# Fitting a minibinder to a tRNA-binding protein

The surface this binder covers belongs to a tRNA-binding protein from Alphaproteobacteria. A strand runs into a charged loop, beside a patch of rings and small side chains and a short helix. The 80-residue binder lays its first and third helices across them. All structures and binding effects are computed estimates, untested by experiment.

Target sequence: MSKDQIVYDDFAKIEIRIGRVVSVLPFERARNPSYKVEVDFGTFGRKWSSAQITSYAADELVGRLVSCVINMPPRNIAGFQSEILILGARNAAGEVKVLSPTQDVEIGGEVF

Starting binder, the first lead: SRLERLEEILKELYEALEELYDDIEEMEEEAEQGLIDFKSGSKEEIEEYFILRKNYIFFYKQYQRTLKKYKKAAYYYYYQ

Predicted complex (target, then binder):
């Protein structure tokens, strides 16, 4: 179902930035297989996420650019403080795929 | 380097698998020695047990695949 219409100011409240994955750790106690992912946003620092992006092997994620929401309160996921939301979309097989720029962009650059 | 990245990933997978194995084994020993409480709190323990088993199986498979990548990369590095 389509979501309700919003105004530009609603979108403008969401801080979405490009970061680079620098660490990918197994998340042993997550309800479904997941990683603890550290993302570098340059001058905005490094932040951690719990993410079910396990259709990638860990070596396929390290170094990859990802789009993240960075201005939400942390969530406690099975005892882990997940600070950011790594944005994704599902493919035809239902696997979550991350959203990356197709060309080079600045680390920490805002998505608009 | 690729070899160093694969080594680090293998180390983290191995440590996670070791922790999962130890926790699973501890729960299995407790189950063997304890009384079964059919109607209280045991649902959460059963769910935790199966979560650990599911994660162990998943990361064990990833460890094996990553080890294969590592062995291939190591052969190329040392014998080229």
């Amino acid at each position: 179902m389509s979501k309700d219409q919003i105004v530009y100011d609603d979108f403008a409240k969401i801080e979405i930035r490009i970061g680079r994955v620098v660490s990918v750790l197994p998340f042993e106690r997550a309800r479904n297989p997941s990683y603890k992912v550290e993302v570098d946003f340059g001058t905005f620092g490094r932040k951690w996420s719990s993410a079910q992006i396990t259709s990638y092997a860990a070596d396929e994620l390290v170094g990859r650019l990802v789009s993240c929401v960075i201005n939400m309160p942390p969530r406690n996921i099975a005892g882990f403080q997940s600070e950011i939301l790594i944005l994704g979309a599902r493919n035809a097989a239902g696997e979550v795929k991350v959203l990356s720029p197709t060309q080079d962009v600045e680390i920490g650059g805002e998505v608009f | 380097s690729r070899l160093e990245r694969l080594e680090e990933i293998l180390k983290e997978l191995y440590e996670a698998l070791e922790e999962l194995y130890d926790d699973i084994e501890e729960m299995e020993e407790e189950a063997e020695q304890g009384l079964i409480d059919f109607k209280s709190g045991s649902k959460e323990e059963i769910e935790e047990y199966f979560i650990l088993r599911k994660n162990y199986i998943f990361f064990y498979k990833q460890y094996q695949r990553t080890l294969k990548k590592y062995k291939k990369a190591a052969y190329y590095y040392y014998y080229q």

## The patch around target Pro26 and Tyr35

Trial 1 makes F59Y in the third helix, where binder Phe59 rests against target Pro26 and Tyr35. Predicted affinity is lower than the current lead's. Tyrosine hydrogen-bonds to the target backbone at Phe27 and Ser34 but leaves Tyr35, and those bonds may not repay burying a hydroxyl.

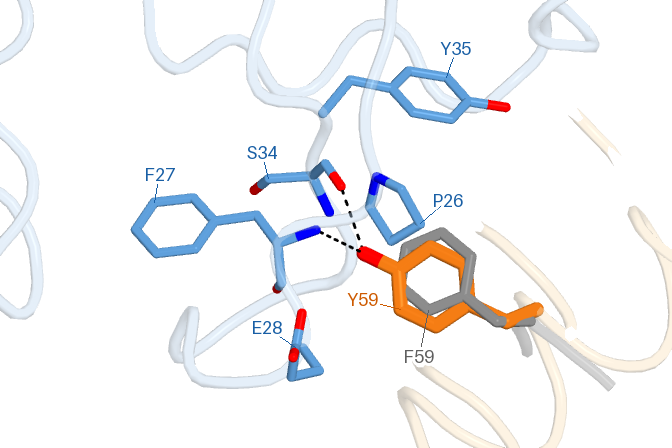
F59Y near target Pro26, Phe27, Ser34 and Tyr35, with the old side chain gray, the new one orange and target residues blue. Only one of the repeated predictions is pictured each time, with dashes for its possible hydrogen bonds; the text follows the consensus of the predictions, so the two can differ.

Trial 2 combines E12S, F59W and Q62K. Besides Phe59's contacts, binder Glu12 touches target Leu25, and Gln62 hydrogen-bonds to target Tyr35 and the Ala58 backbone. The set probably improves predicted binding and becomes the current lead. Trp59 spans target Pro26, Glu28, Ser34, Tyr35 and Thr54, Lys62 bonds to the target backbone at Thr54 and Tyr56, and Ser12 makes little contact. The larger ring plausibly fills the patch better, though no change is isolated.

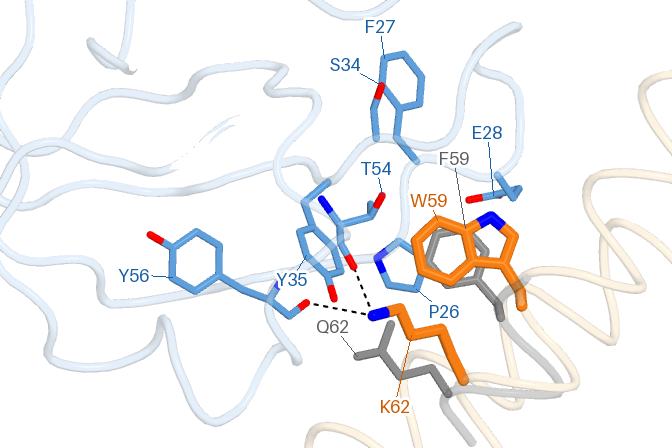
F59W and Q62K near target Pro26, Tyr35, Thr54 and Tyr56.

Trial 3 brings E47L, I51K and K62R. Binder Glu47 grazes target Arg31, Ile51 lies against it, and Lys62 holds its backbone bonds. This variant may well bind less tightly in the model. Arg62 adds a bond to target Tyr35, but Leu47 has no lasting contact and Lys51 only brushes target Arg29 and Arg31. Lost packing and a positive charge near those arginines could be responsible.

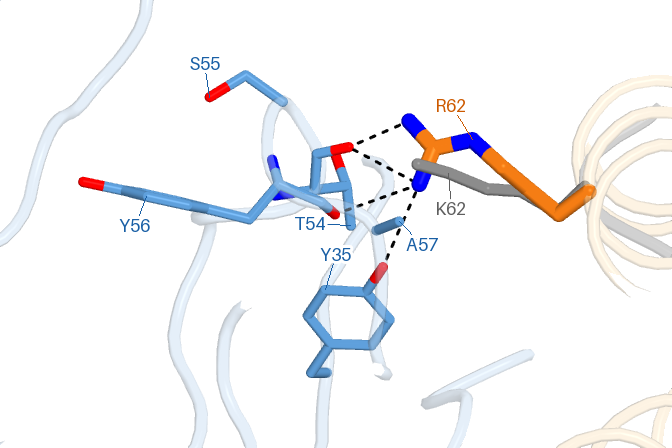
K62R near target Tyr35, Thr54 and Tyr56.

Trial 4 is L13A, shortening a first-helix leucine that sits on target Pro26. Computationally, it looks like a much worse binder. No reliable pose emerges, which suggests that alanine leaves an important nonpolar contact unfilled.

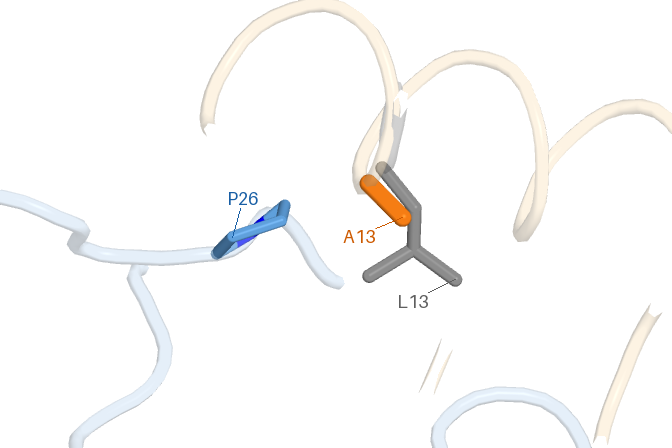
L13A overlaid on the earlier pose, beside target Pro26.

Trial 5 joins S12M, I51W and W59T. Binder Ser12 skims target Val24 to Pro26, Ile51 meets target Arg31, and Trp59 covers the central patch. The model estimates greatly diminished binding and cannot place the binder with confidence. Losing the large ring is a likely cause, but either bulkier replacement could contribute.

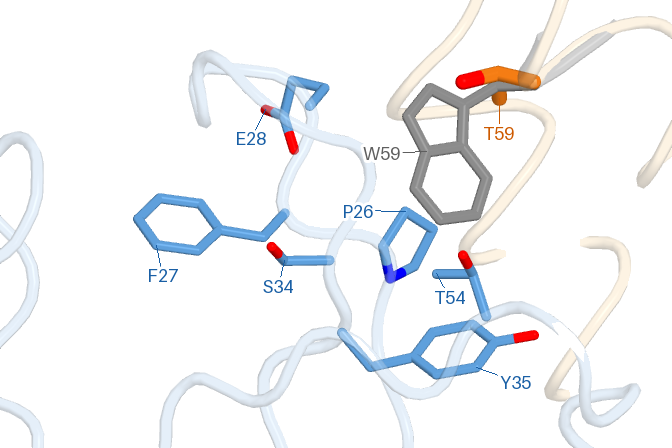
W59T overlaid on the earlier pose, near target Pro26, Tyr35 and Thr54.

Trial 6 pairs A16R with E19A. Binder Ala16 nestles against target Pro26 and Glu28, while Glu19 lies near that glutamate's like charge. Predicted affinity is far lower, with no dependable pose. Arginine may be too large for alanine's space, although the two effects cannot be separated.

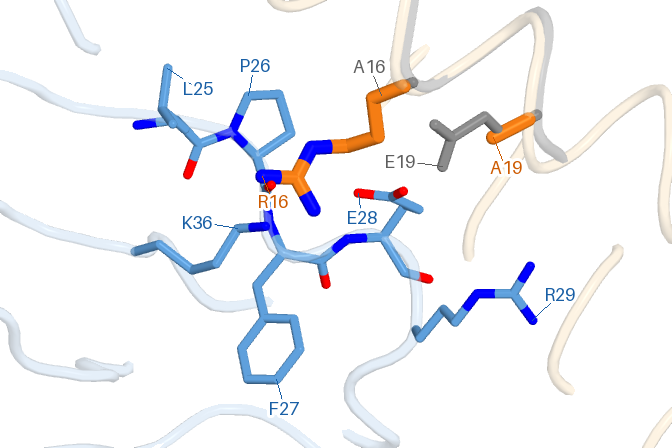
A16R and E19A overlaid on the earlier pose, near target Pro26, Glu28 and Arg29.

Trial 7, W59F, restores the original ring where binder Trp59 reaches from target Pro26 to Thr54. It probably impairs predicted binding severely, and the pose becomes uncertain. Tryptophan's breadth seems important here. The starting binder does dock with phenylalanine, so the ring's value may depend on binder positions 12 and 62.

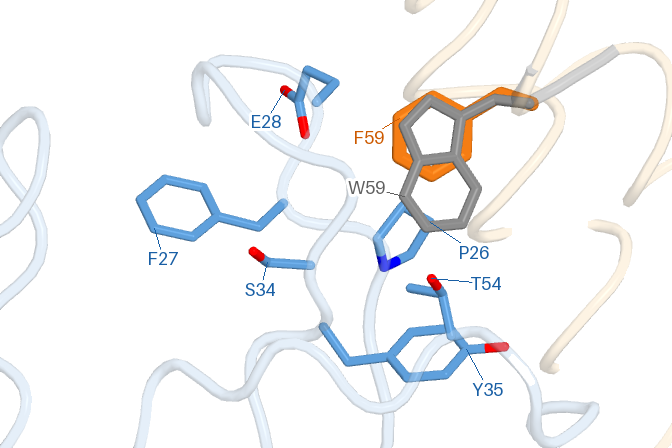
W59F overlaid on the earlier pose, near target Pro26, Tyr35 and Thr54.

Trial 8 is A16L, again at the binder alanine facing target Pro26 and Glu28. Taken alone, it may well make modeled binding far weaker. No convincing pose is found. Charged and nonpolar replacements both fare badly, pointing to a shortage of room.

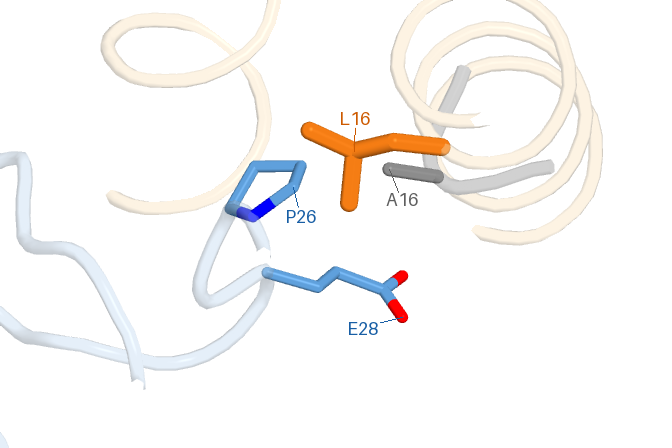
A16L beside target Pro26 and Glu28.

## The charged rim and its neighbors

Trial 9 makes K69R, where binder Lys69 forms a salt bridge with target Asp59. In the prediction, it looks neither better nor worse, so the current lead stays. Arginine keeps the bridge and adds contact with target Ala57. Either positive side chain seems adequate.

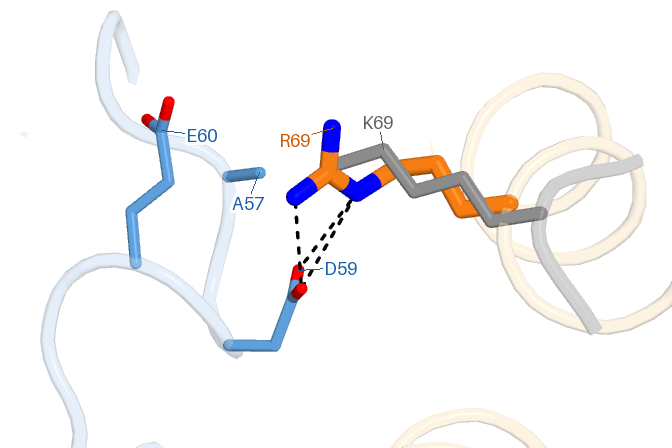
K69R near target Ala57, Asp59 and Glu60.

Trial 10, E19I, removes the binder acid near target Glu28. The model estimates essentially unchanged binding. Isoleucine leans on that glutamate while binder Ala16 loses touch with it, perhaps an even trade.

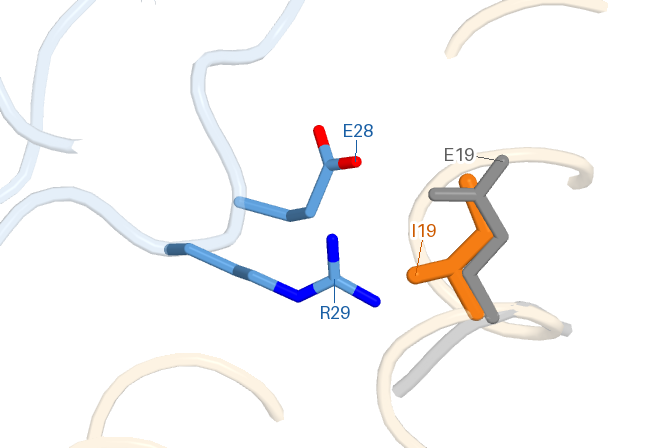
E19I beside target Glu28 and Arg29.

Trial 11 combines S12H, F38E and K62E. Binder Ser12 hardly meets the target, Phe38 in the second helix has no persistent contact, and Lys62 bonds to target Thr54 and Tyr56. Predicted affinity is similar. Neither new glutamate engages, but His12 reaches target Leu25 and binder Glu48 pairs with target Arg29. Lysine's bonds may be dispensable, or offset by these gains.

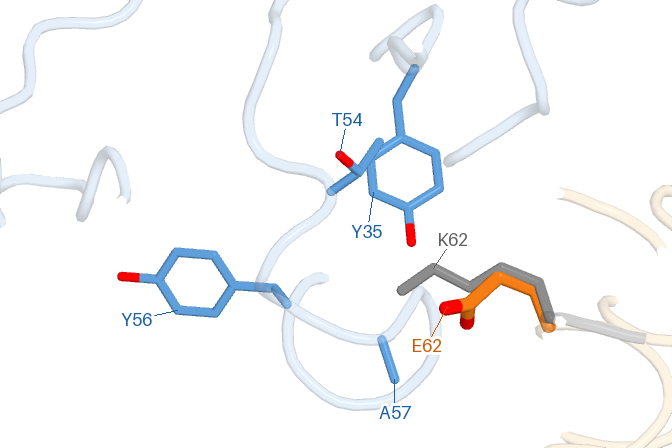
K62E near target Tyr35, Thr54 and Tyr56.

Trial 12 is E47Q, neutralizing a binder glutamate at the fringe of target Arg31. It probably makes no difference to predicted binding. Glutamine is equally peripheral, so this charge appears to contribute little.

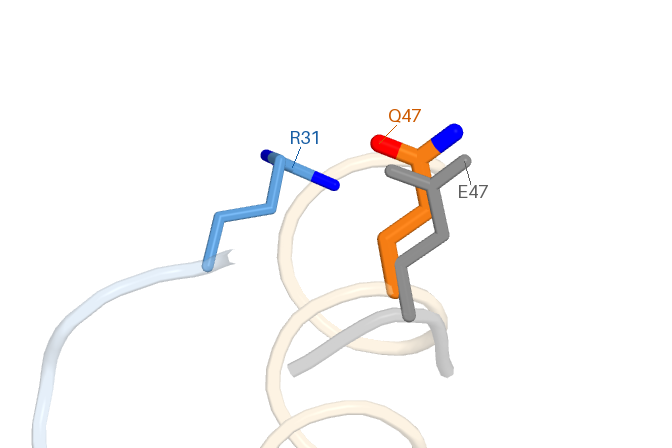
E47Q beside target Arg31.

Trial 13 pairs L20K with F58R. Binder Leu20 lies on target Glu28, and Phe58 on target Pro33 and Thr54. The variant may well bind far less tightly in the model, which yields no trustworthy pose. Both changes put charge in place of nonpolar packing, and either could explain the loss.

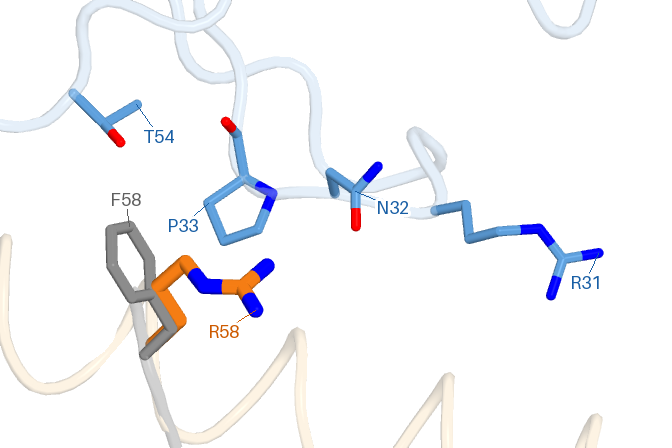
F58R overlaid on the earlier pose, near target Arg31, Pro33 and Thr54.

## Around target Asp59 and Arg29

Trial 14 makes R5L early in the first helix, where binder Arg5 touches target Val62. The variant looks like a better binder in the prediction and becomes the current lead. Leucine contacts both target Val62 and Asp59, and a compact nonpolar side chain likely suits the valine better.

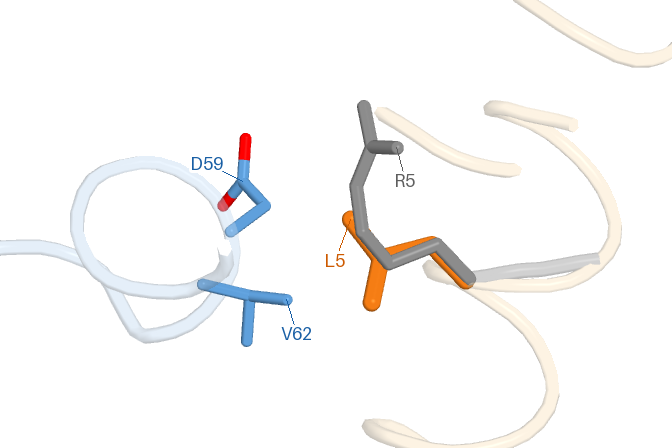
R5L beside target Asp59 and Val62.

Trial 15 joins E47Q and K62S. In this lead, binder Glu47 forms a salt bridge with target Arg31, and Lys62 retains its backbone bonds. The model estimates about the same binding. Both replacements lose steady contact, while binder Glu48 pairs with target Arg29. Again, these polar contacts seem replaceable.

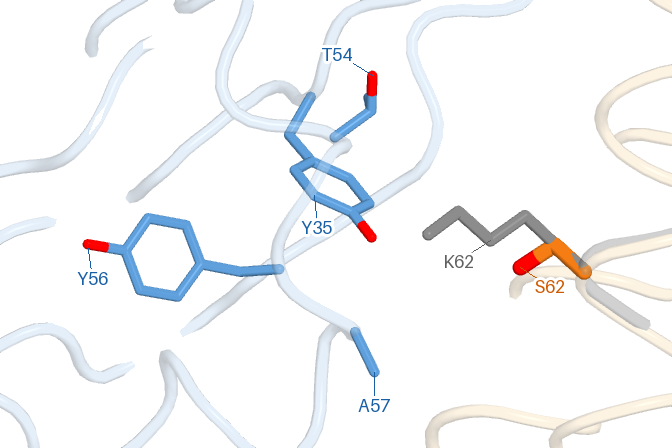
K62S near target Tyr35, Thr54 and Tyr56.

Trial 16 is R2M, where binder Arg2 forms a salt bridge with target Asp59. Predicted affinity is far lower, and no pose is convincing. Methionine cannot pair with the acid, suggesting that this bridge helps anchor the first helix.

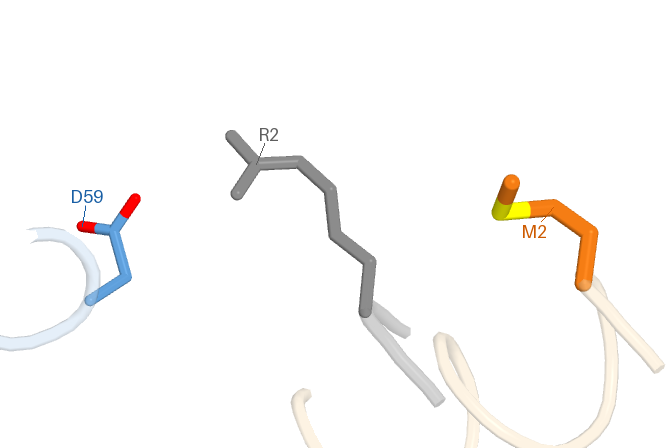
R2M overlaid on the earlier pose, beside target Asp59.

Trial 17 combines L5R and S12H. Binder Leu5 contacts target Asp59 and Val62, and Ser12 skims the strand. The pair probably impairs predicted binding. His12 reaches target Leu25, but Arg5 keeps only target Val62, and binder Arg2 loses its bridge. Given trial 14, the returning arginine is the likelier cause.

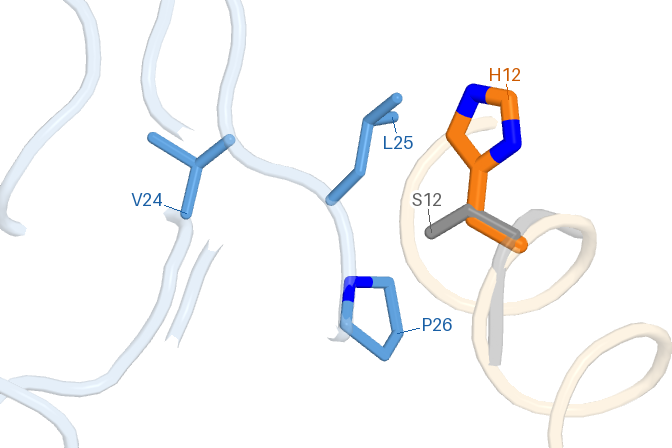
S12H beside target Val24, Leu25 and Pro26.

Trial 18 pairs E19D with D23A. Binder Glu19 sits near target Glu28, and Asp23 forms a salt bridge with target Arg29. This variant may well bind more tightly in the model, and it takes the lead. Asp19 assumes the bridge and touches target Glu28 despite their like charges, while Ala23 scarcely reaches the arginine. The relocated bridge may fit better, but neither change is tested alone.

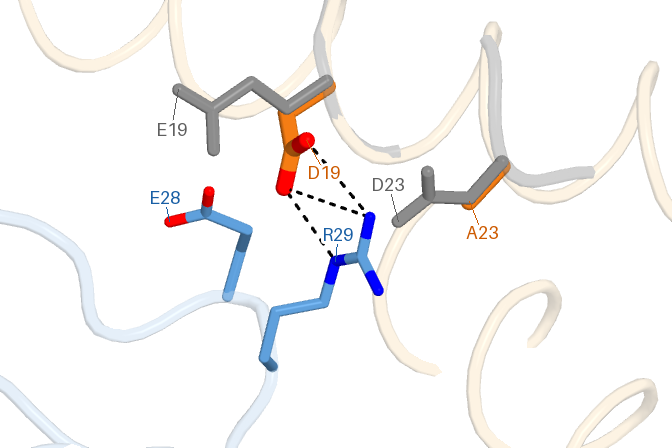
E19D and D23A beside target Glu28 and Arg29.

## What the surface asks of a binder

The best design carries R5L, E12S, E19D, D23A, F59W and Q62K. It has a confidently modeled interface and is predicted to bind far better than the start.

Final binder: SRLELLEEILKSLYEALEDLYDAIEEMEEEAEQGLIDFKSGSKEEIEEYFILRKNYIFWYKKYQRTLKKYKKAAYYYYYQ

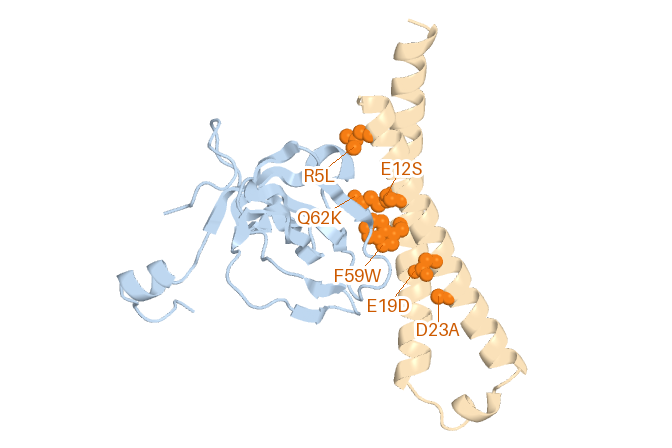
The final complex, with the target pale blue, the binder pale orange and side chains that differ from the start as orange spheres.

The predictions favor a nonpolar center: binder Trp59 across the Pro26 and Tyr35 patch of the target, Leu13 on that proline, and a small Ala16 beside it. Binder Leu20 and Phe58 also appear worth keeping, though they are only changed together. Around target Asp59 and Val62, the models prefer binder Arg2 and Leu5, and accept lysine or arginine at position 69. Target Arg29 seems well served by binder Asp19 accompanied by Ala23.

Binder positions 12, 47 and 62 look more tolerant. The predictions argue against shrinking binder residues 13 or 59, enlarging 16, removing the charge at 2, or trading nonpolar packing for charged side chains.